# Shaping a nanobody against a Musca galectin

The target is a galectin from Musca, or possibly one domain of it: MPPIAYTTNIVPNVLQKGDKIRIKGILDDNAQEFSINFVNEICKNPDFITYHFKWLLDERVIVENYKDNGSWVDHQEQDYDSLDGSIFELEFAFQDDVIDVYKIFDNKPNRITTYEPYFELSEIKAIQVWGDVKKISELTFKYA

The starting binder is a nanobody of 112 residues: EVQLVESGGGLVQAGGSLRLSCVASGITIGNAILAWYRQPPGNERDWVATIKKERIAYADSVKGRFTVSRDNAKNTLYLQMNSLEPEDTATYYCWDVRRRIWGQGTLVTVSS

Predicted starting complex, target first:
């Protein structure tokens, strides 16, 4: 079982409408995939995950899901191009009913997807990064 | 107070059908995100299906055999189970996803 590449708690605040989280990282050589989980419990393998975002780089697919009581409930896929190079920069913008996901390139956002979570934003307690990520170079919380 | 009460369980032969009900009180079921779970004897609870508005997701093991629906007038969630197999034997629970409230469960036994 691979280790978590990076994790951080969402403290002292809870996420609310208008908040944004920007994550910039460097992928492993020949990275195949990575994922970002917005989890409802501070532990490695939580039973509740508000939002699972996975980028299958070689397959050119974005996978979205959430975890309810230990089960992955609503697997969704969409086609989306791979990254040029080894750097990713993503921004998650939190609204009442949706999470908007942007890819940042040359300091310009391009929307990748919009996800309708089943849980409330206030249930998100931590962020986990999994997969072929060498390191996280920047993480920014932008409070509304 | 929010309550979920399951009913409709019983003994049924393999290949048969059964319809479970989950009656809600203290909430309006049309606005809730609800799920069915089941707990086979001696095992952990397994996810069966989740409904949010018109969108329904099913576990692979029940797709095509089970159907979720609701009746807003009766504030009731239903699970229609067709082509039942002995492996479907379990206590079935209704679950309010956001409030994290379980019902008491209803037992389904599928005999060969």

Every structure and binding outcome here comes from computation, with nothing measured at the bench. Residues are numbered sequentially along each chain, not by an antibody scheme.

The target's site combines aromatic residues (Phe48, Tyr118, Phe119) with acidic ones (Asp68, Asp74, Glu116, Glu120, Glu123), and much of it lies in loops. The binder meets it with all three of its own binding loops, CDR1, CDR2 and CDR3, and with framework residues Tyr37 and Trp47. Each variant is made from, and compared with, the best design so far, which we call the reference.

## 1. R100Y

Arg100, in the binder's CDR3, rests against the target's Phe48 and forms a salt bridge with its Glu123. Is the effect of R100Y on predicted affinity positive, negative, or null?

Strongly negative. No reliable binding pose emerges, so there are no new contacts to read. Tyrosine could in principle pack against a phenylalanine, but it has no positive charge, which suggests that the salt bridge matters.

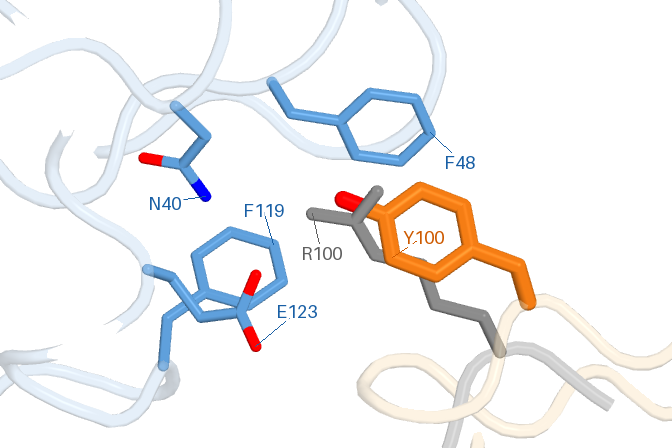
R100Y, with the old side chain in gray, the new one in orange, and target residues including Phe48 and Glu123 in blue. In every panel, a dashed line is a polar contact in that particular model; the text goes by what most predictions agree on, which may be fewer bonds.

## 2. W95Y and R98I

In CDR3, Trp95 touches the target's Phe48 and hydrogen-bonds to its Asp68, while Arg98 bonds to the target's Tyr118 backbone and pairs with its Glu120. Is the variant with W95Y and R98I a weaker or stronger partner?

Much weaker, the prediction says, and its placement is uncertain. Isoleucine cannot make arginine's polar contacts, and tyrosine may not reproduce tryptophan's fit, but we cannot divide the blame between them.

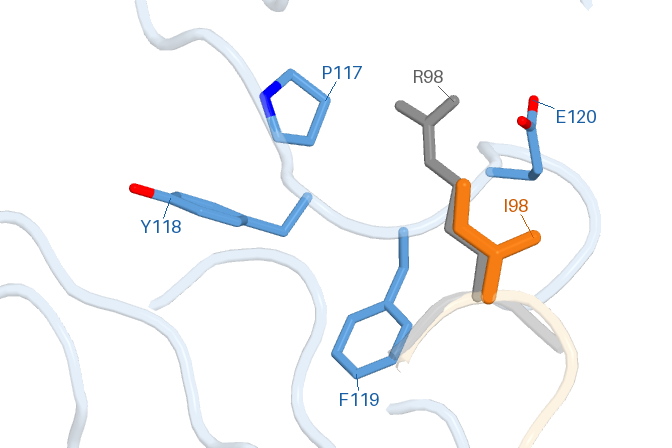
R98I near the target's Tyr118 and Glu120, with the variant laid onto the reference pose.

## 3. R55D

Arg55, in CDR2, makes a salt bridge with the target's Asp74 and a hydrogen bond with its Tyr118. Suppose R55D were present. Would the nanobody become a poorer binder?

Yes, a far poorer one by prediction, with no dependable pose. A likely reason is that aspartate puts a negative charge beside the target's Asp74, turning attraction into repulsion.

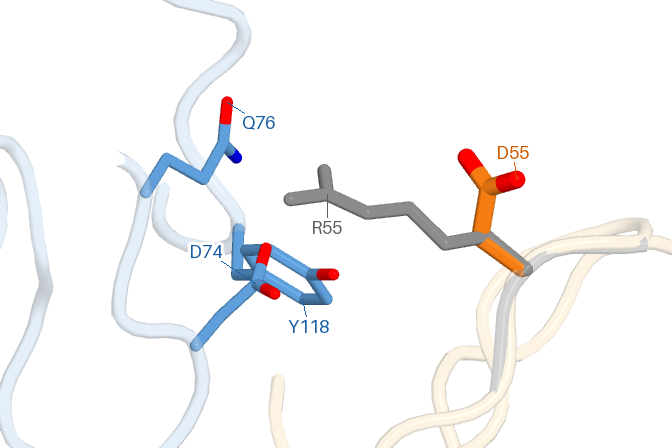
R55D near the target's Asp74 and Tyr118, overlaid on the reference pose.

## 4. K52W and R55K

Lys52, also in CDR2, hydrogen-bonds to the backbone of the target's Pro117 and leans on its Tyr118. Binder Arg55 holds the target's Asp74 and Tyr118. Is it true, as a colleague might think, that K52W with R55K binds more poorly?

No, it is predicted to bind more strongly, and both edits enter the reference. Trp52 lies across the target's Glu116, Pro117 and Tyr118, and Lys55 pairs with that same Glu116, although binder Thr50 loses touch with the target's Tyr118. The broad ring may add useful packing while lysine preserves the positive charge, but neither edit is tested alone.

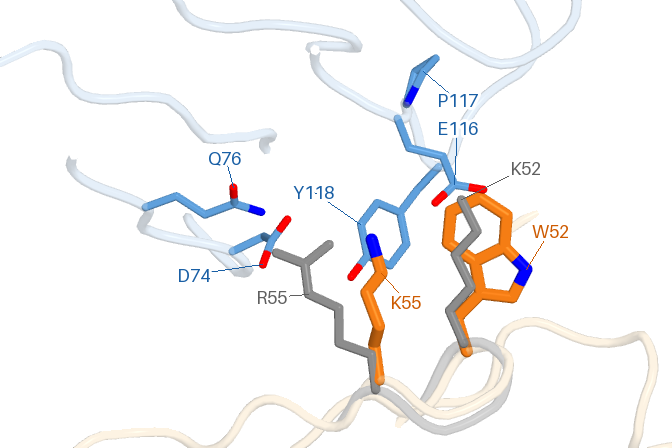
K52W and R55K with the target's Asp74, Glu116, Pro117 and Tyr118.

## 5. W52P and V97Y

Binder Trp52 now covers the target's Glu116 through Tyr118, and Val97 in CDR3 sits against the target's Asp68 and Phe119. Do W52P and V97Y together make a weaker binder?

Yes, much weaker in the prediction, which yields no trustworthy complex. Proline would give up the broad ring, and tyrosine may be too bulky for valine's place. Either could be enough.

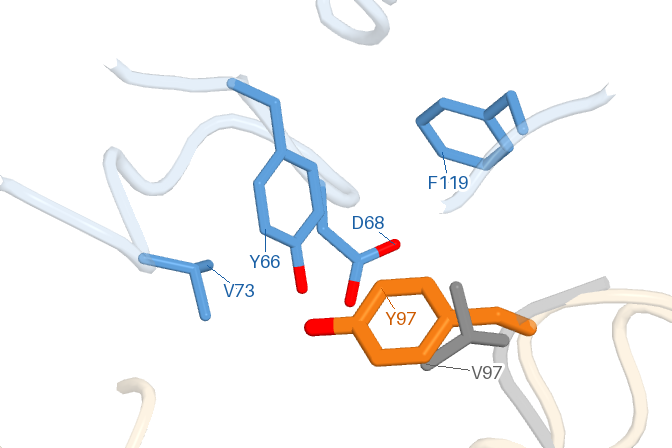
V97Y among the target's Tyr66, Asp68 and Phe119, with the variant placed on the reference pose.

## 6. I33V

Ile33, in CDR1, touches the target's Tyr118. Is the effect of I33V on computed affinity positive, negative, or null?

About null, so the reference keeps isoleucine. Val33 still reaches the target's Tyr118, which suggests that the extra carbon of isoleucine contributes little.

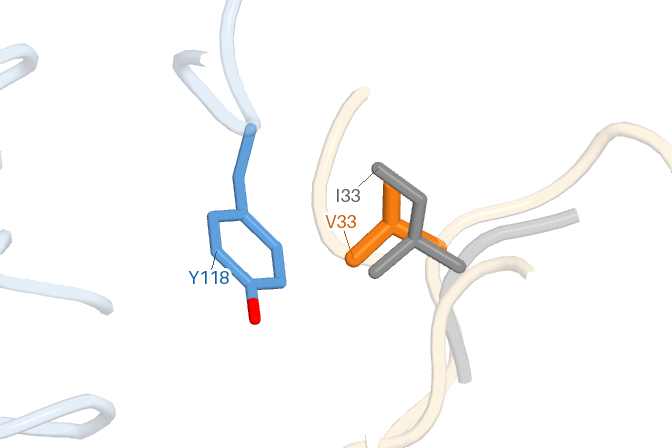
I33V beside the target's Tyr118.

## 7. A57N

Ala57, in CDR2, only grazes the target's Val73. Is the A57N variant a weaker or stronger partner?

Stronger, it appears from the prediction, and the edit is carried forward. Asn57 hydrogen-bonds to the target's Tyr118, plausibly because its amide reaches a partner that a methyl group cannot use. Other shifts may contribute: binder Lys55 trades the target's Glu116 for Asp74, and binder Trp95 gains contact with the target's Asn69.

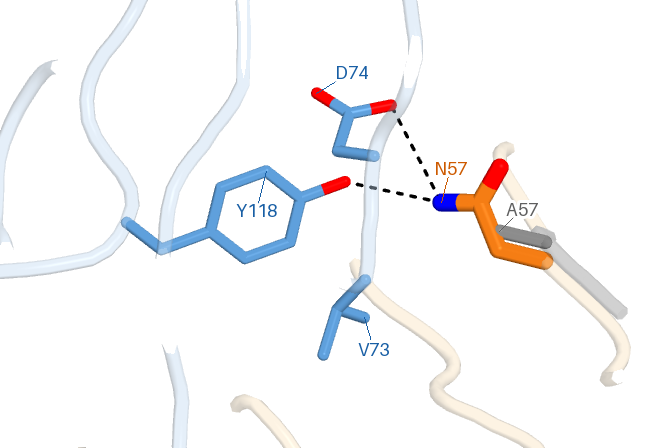
A57N with the target's Val73, Asp74 and Tyr118.

## 8. V97I

Val97, in CDR3, lies against the target's Asp68 and Phe119. Suppose V97I were present. Would binding be poorer?

Yes, predicted binding falls, and valine stays. Ile97 touches the same target residues, so the contacts do not explain the loss. Perhaps the space is too snug for another carbon.

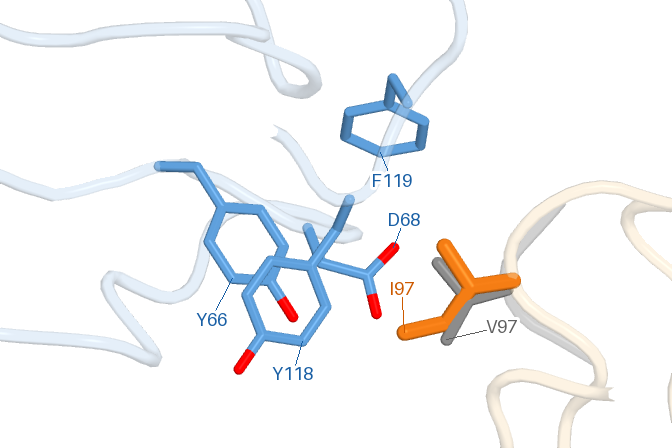
V97I with the target's Tyr66, Asp68, Tyr118 and Phe119.

## 9. I33P

Back in CDR1, Ile33 rests on the target's Tyr118. Would a colleague be justified in expecting I33P to bind more poorly than the reference?

No, modelled binding is stronger, and this variant becomes the reference. Pro33 keeps the contact with the target's Tyr118, and binder Thr50 regains its own. Proline's compact ring restricts the backbone, so it may steady the loop in a shape that suits this tyrosine.

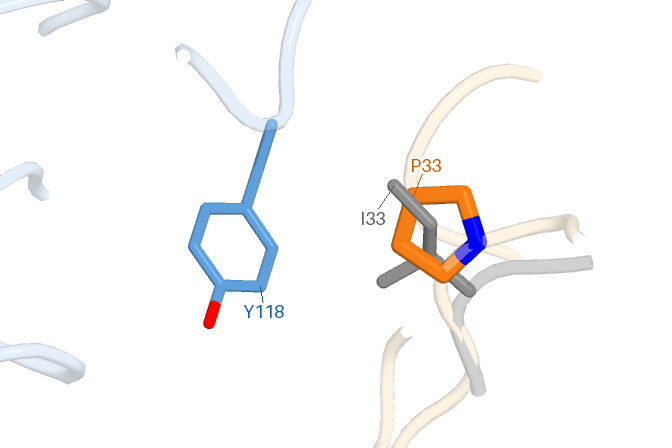
I33P beside the target's Tyr118.

## 10. W95N

Trp95, in CDR3, packs against the target's Phe48 and Asn69 and hydrogen-bonds to its Asp68. Does W95N make the nanobody a weaker binder?

Yes, weaker by prediction. Asn95 makes no lasting contact, probably because it is too short to span the gap that tryptophan fills. Elsewhere, binder Trp52 loses the target's Glu116 and Pro117, and binder Trp102 loses the target's Asn69. New packing, by binder Lys53 on the target's Glu116 and binder Arg98 on the target's Tyr118 and Glu120, evidently does not compensate.

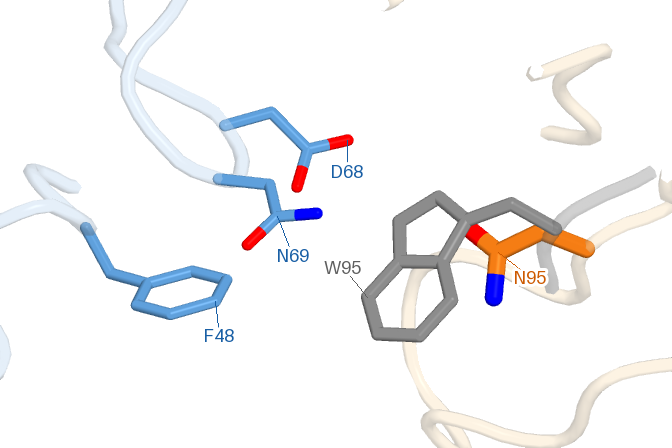
W95N with the target's Phe48, Asp68 and Asn69.

## 11. R98V and R100E

In the reference's CDR3, Arg98 bonds to the target's Tyr118 backbone, and Arg100 engages the target's Phe48 and Glu123. Is the joint effect of R98V and R100E on predicted affinity positive, negative, or null?

Negative, by a wide margin, and no convincing pose is found. Removing two positive charges and adding a negative one probably suits this acidic surface badly, though the share of each edit is unknown.

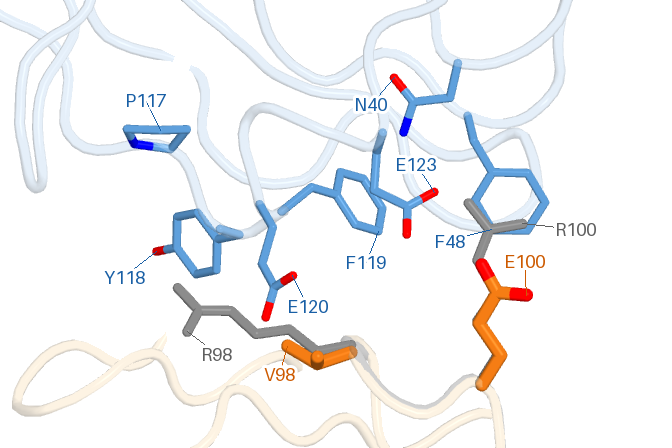
R98V and R100E near the target's Phe48, Tyr118, Glu120 and Glu123, overlaid on the reference pose.

## 12. N57E

By now Asn57, in CDR2, nestles against the target's Val73 and Asp74 and hydrogen-bonds to its Asp74 and Tyr118. Is the N57E variant a weaker or stronger partner?

Far weaker, according to the computation. Glu57 loses those bonds and brings its negative charge close to the target's Asp74. An amide can donate a hydrogen bond to a carboxylate, whereas a second carboxylate is likely to be repelled.

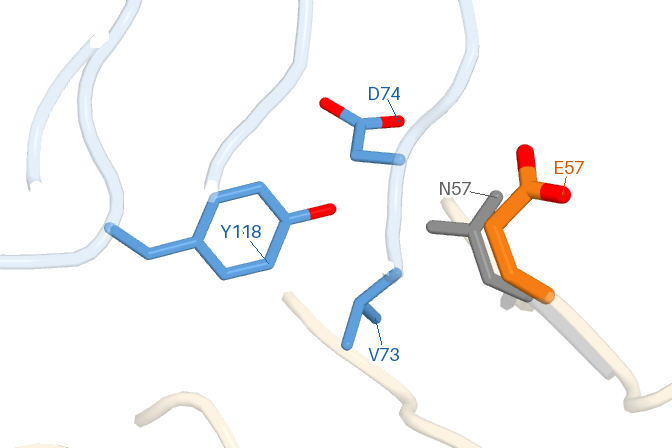
N57E with the target's Val73, Asp74 and Tyr118.

## 13. V97I and R100I

In CDR3, Val97 now touches the target's Phe119, while Arg100 still holds the target's Phe48 and Glu123. Suppose V97I and R100I were both present. Would the binder be poorer?

Yes, far poorer in predicted binding, with no secure placement. V97I alone is unfavorable in an earlier reference, and losing the salt bridge plausibly adds to the cost, but this pair cannot separate the effects.

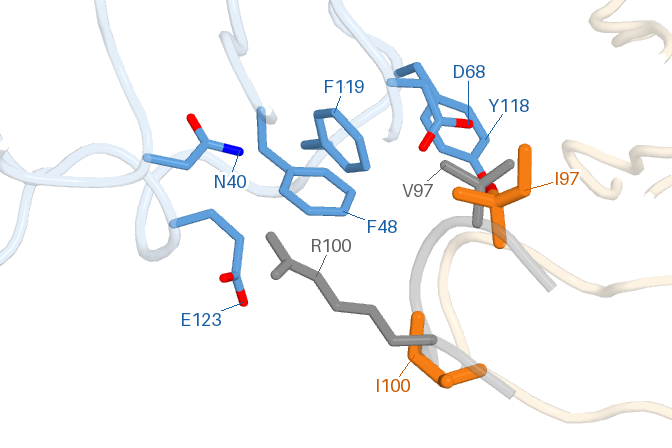
V97I and R100I with the target's Phe48, Asp68, Phe119 and Glu123.

## 14. K53T and R100S

Lys53, in CDR2, forms a salt bridge with the target's Glu116, and Arg100, in CDR3, meets the target's Glu123 and Phe48. A colleague suspects that K53T with R100S binds more poorly. Do you agree?

The prediction does: binding is much weaker, and the pose is unresolved. Two short, neutral side chains cannot keep the salt bridges, which may explain the loss. What Lys53 is worth alone remains open.

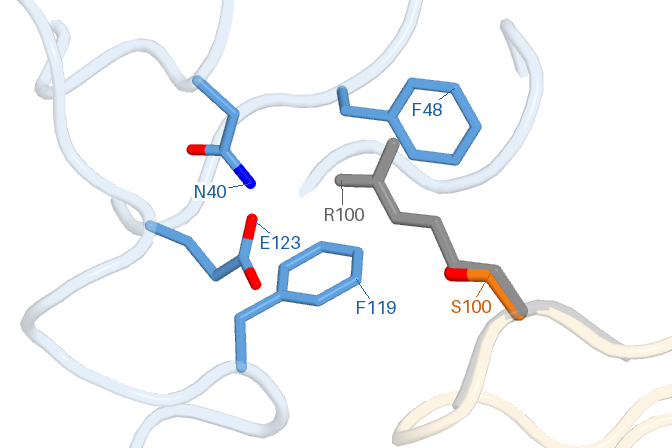
R100S near the target's Phe48 and Glu123, with the variant laid onto the reference pose.

## 15. V97Y

Val97 offers the target's Phe119 a small hydrophobic surface from CDR3. Does V97Y by itself make a weaker binder?

Yes, it is expected to be far weaker, and no credible complex results. With isoleucine unfavorable and the larger tyrosine much more so, limited room is the simplest inference.

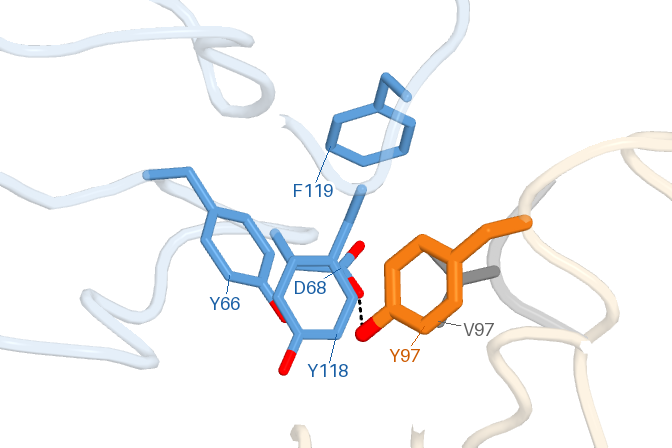
V97Y with the target's Tyr66, Asp68, Tyr118 and Phe119.

## 16. R100I

Arg100, in CDR3, supplies both packing against the target's Phe48 and a charge for its Glu123. Is the effect of R100I alone on computed affinity positive, negative, or null?

Sharply negative, with no pose to rely on. Isoleucine, like tyrosine, offers hydrophobic surface without charge, so this position seems to need arginine's charge, its reach, or both.

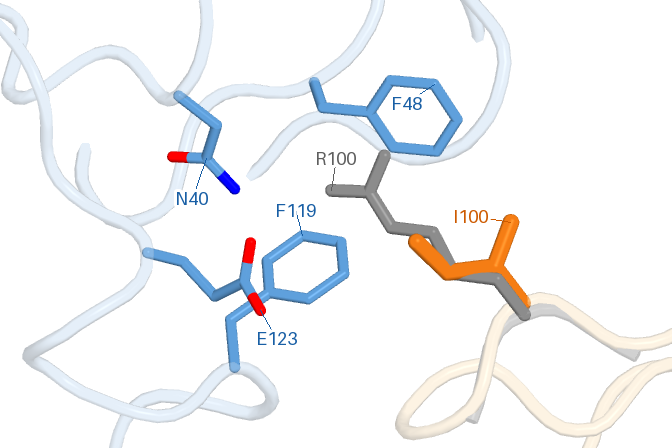
R100I near the target's Phe48 and Glu123, overlaid on the reference pose.

## 17. P33W

Pro33, in CDR1, sits against the target's Tyr118. Is the P33W variant a weaker or stronger partner?

Much weaker, the prediction indicates. Yet Trp33 touches the target's Tyr66, Tyr118 and Phe119 and hydrogen-bonds to that Tyr66, and binder Val97 regains the target's Asp68. Meanwhile, binder Thr50 loses the target's Val73 and Tyr118, and binder Trp52 loses the target's Glu116. The bulky ring may win its contacts by displacing CDR2, and any stiffening from proline is gone.

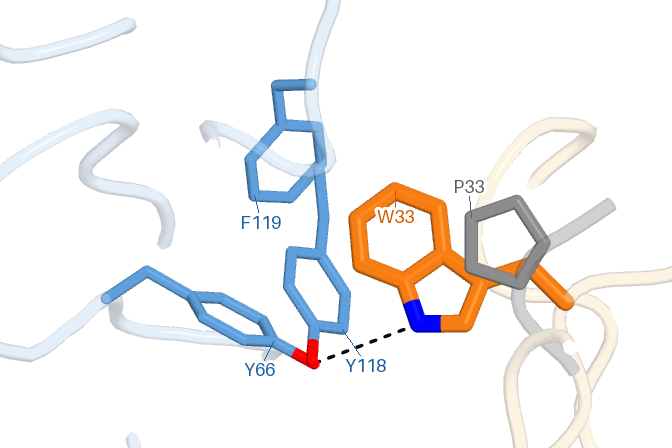
P33W with the target's Tyr66, Tyr118 and Phe119.

## What this target wants

The best design overall is variant 9, which carries I33P, K52W, R55K and A57N. It is predicted to bind far better than the start, and its interface is modelled with confidence.

Its sequence is: EVQLVESGGGLVQAGGSLRLSCVASGITIGNAPLAWYRQPPGNERDWVATIWKEKINYADSVKGRFTVSRDNAKNTLYLQMNSLEPEDTATYYCWDVRRRIWGQGTLVTVSS

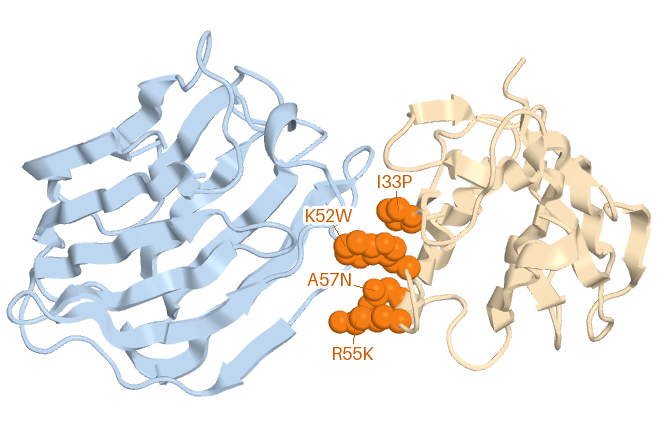
The whole final complex, with the target in pale blue, the binder in pale orange and the side chains that differ from the start as orange spheres.

The predictions favor a binder that surrounds the target's Tyr118. That means a compact residue at binder position 33, with proline the best of those tried, and a neutral hydrogen-bonding asparagine at 57. Tryptophan at 52 and lysine at 55 are favored as a pair, with the lysine ending up beside the target's Asp74.

In CDR3, they favor the large ring of Trp95, the small Val97 against the target's Phe119, and the long, positive Arg100 at the target's Phe48 and Glu123. Binder Lys53 and Arg98 make polar contacts but are changed only alongside other edits. Binder Tyr37, Trp47, Thr50 and Trp102 also line the interface, with their importance untested.

The predictions disfavor negative charge at binder positions 55 and 57, extra bulk at 33 and 97, a short side chain at 95, and uncharged replacements at 100. They favor keeping positive charges opposite the target's acids, and adding contacts only where the neighboring ones can largely stay in place.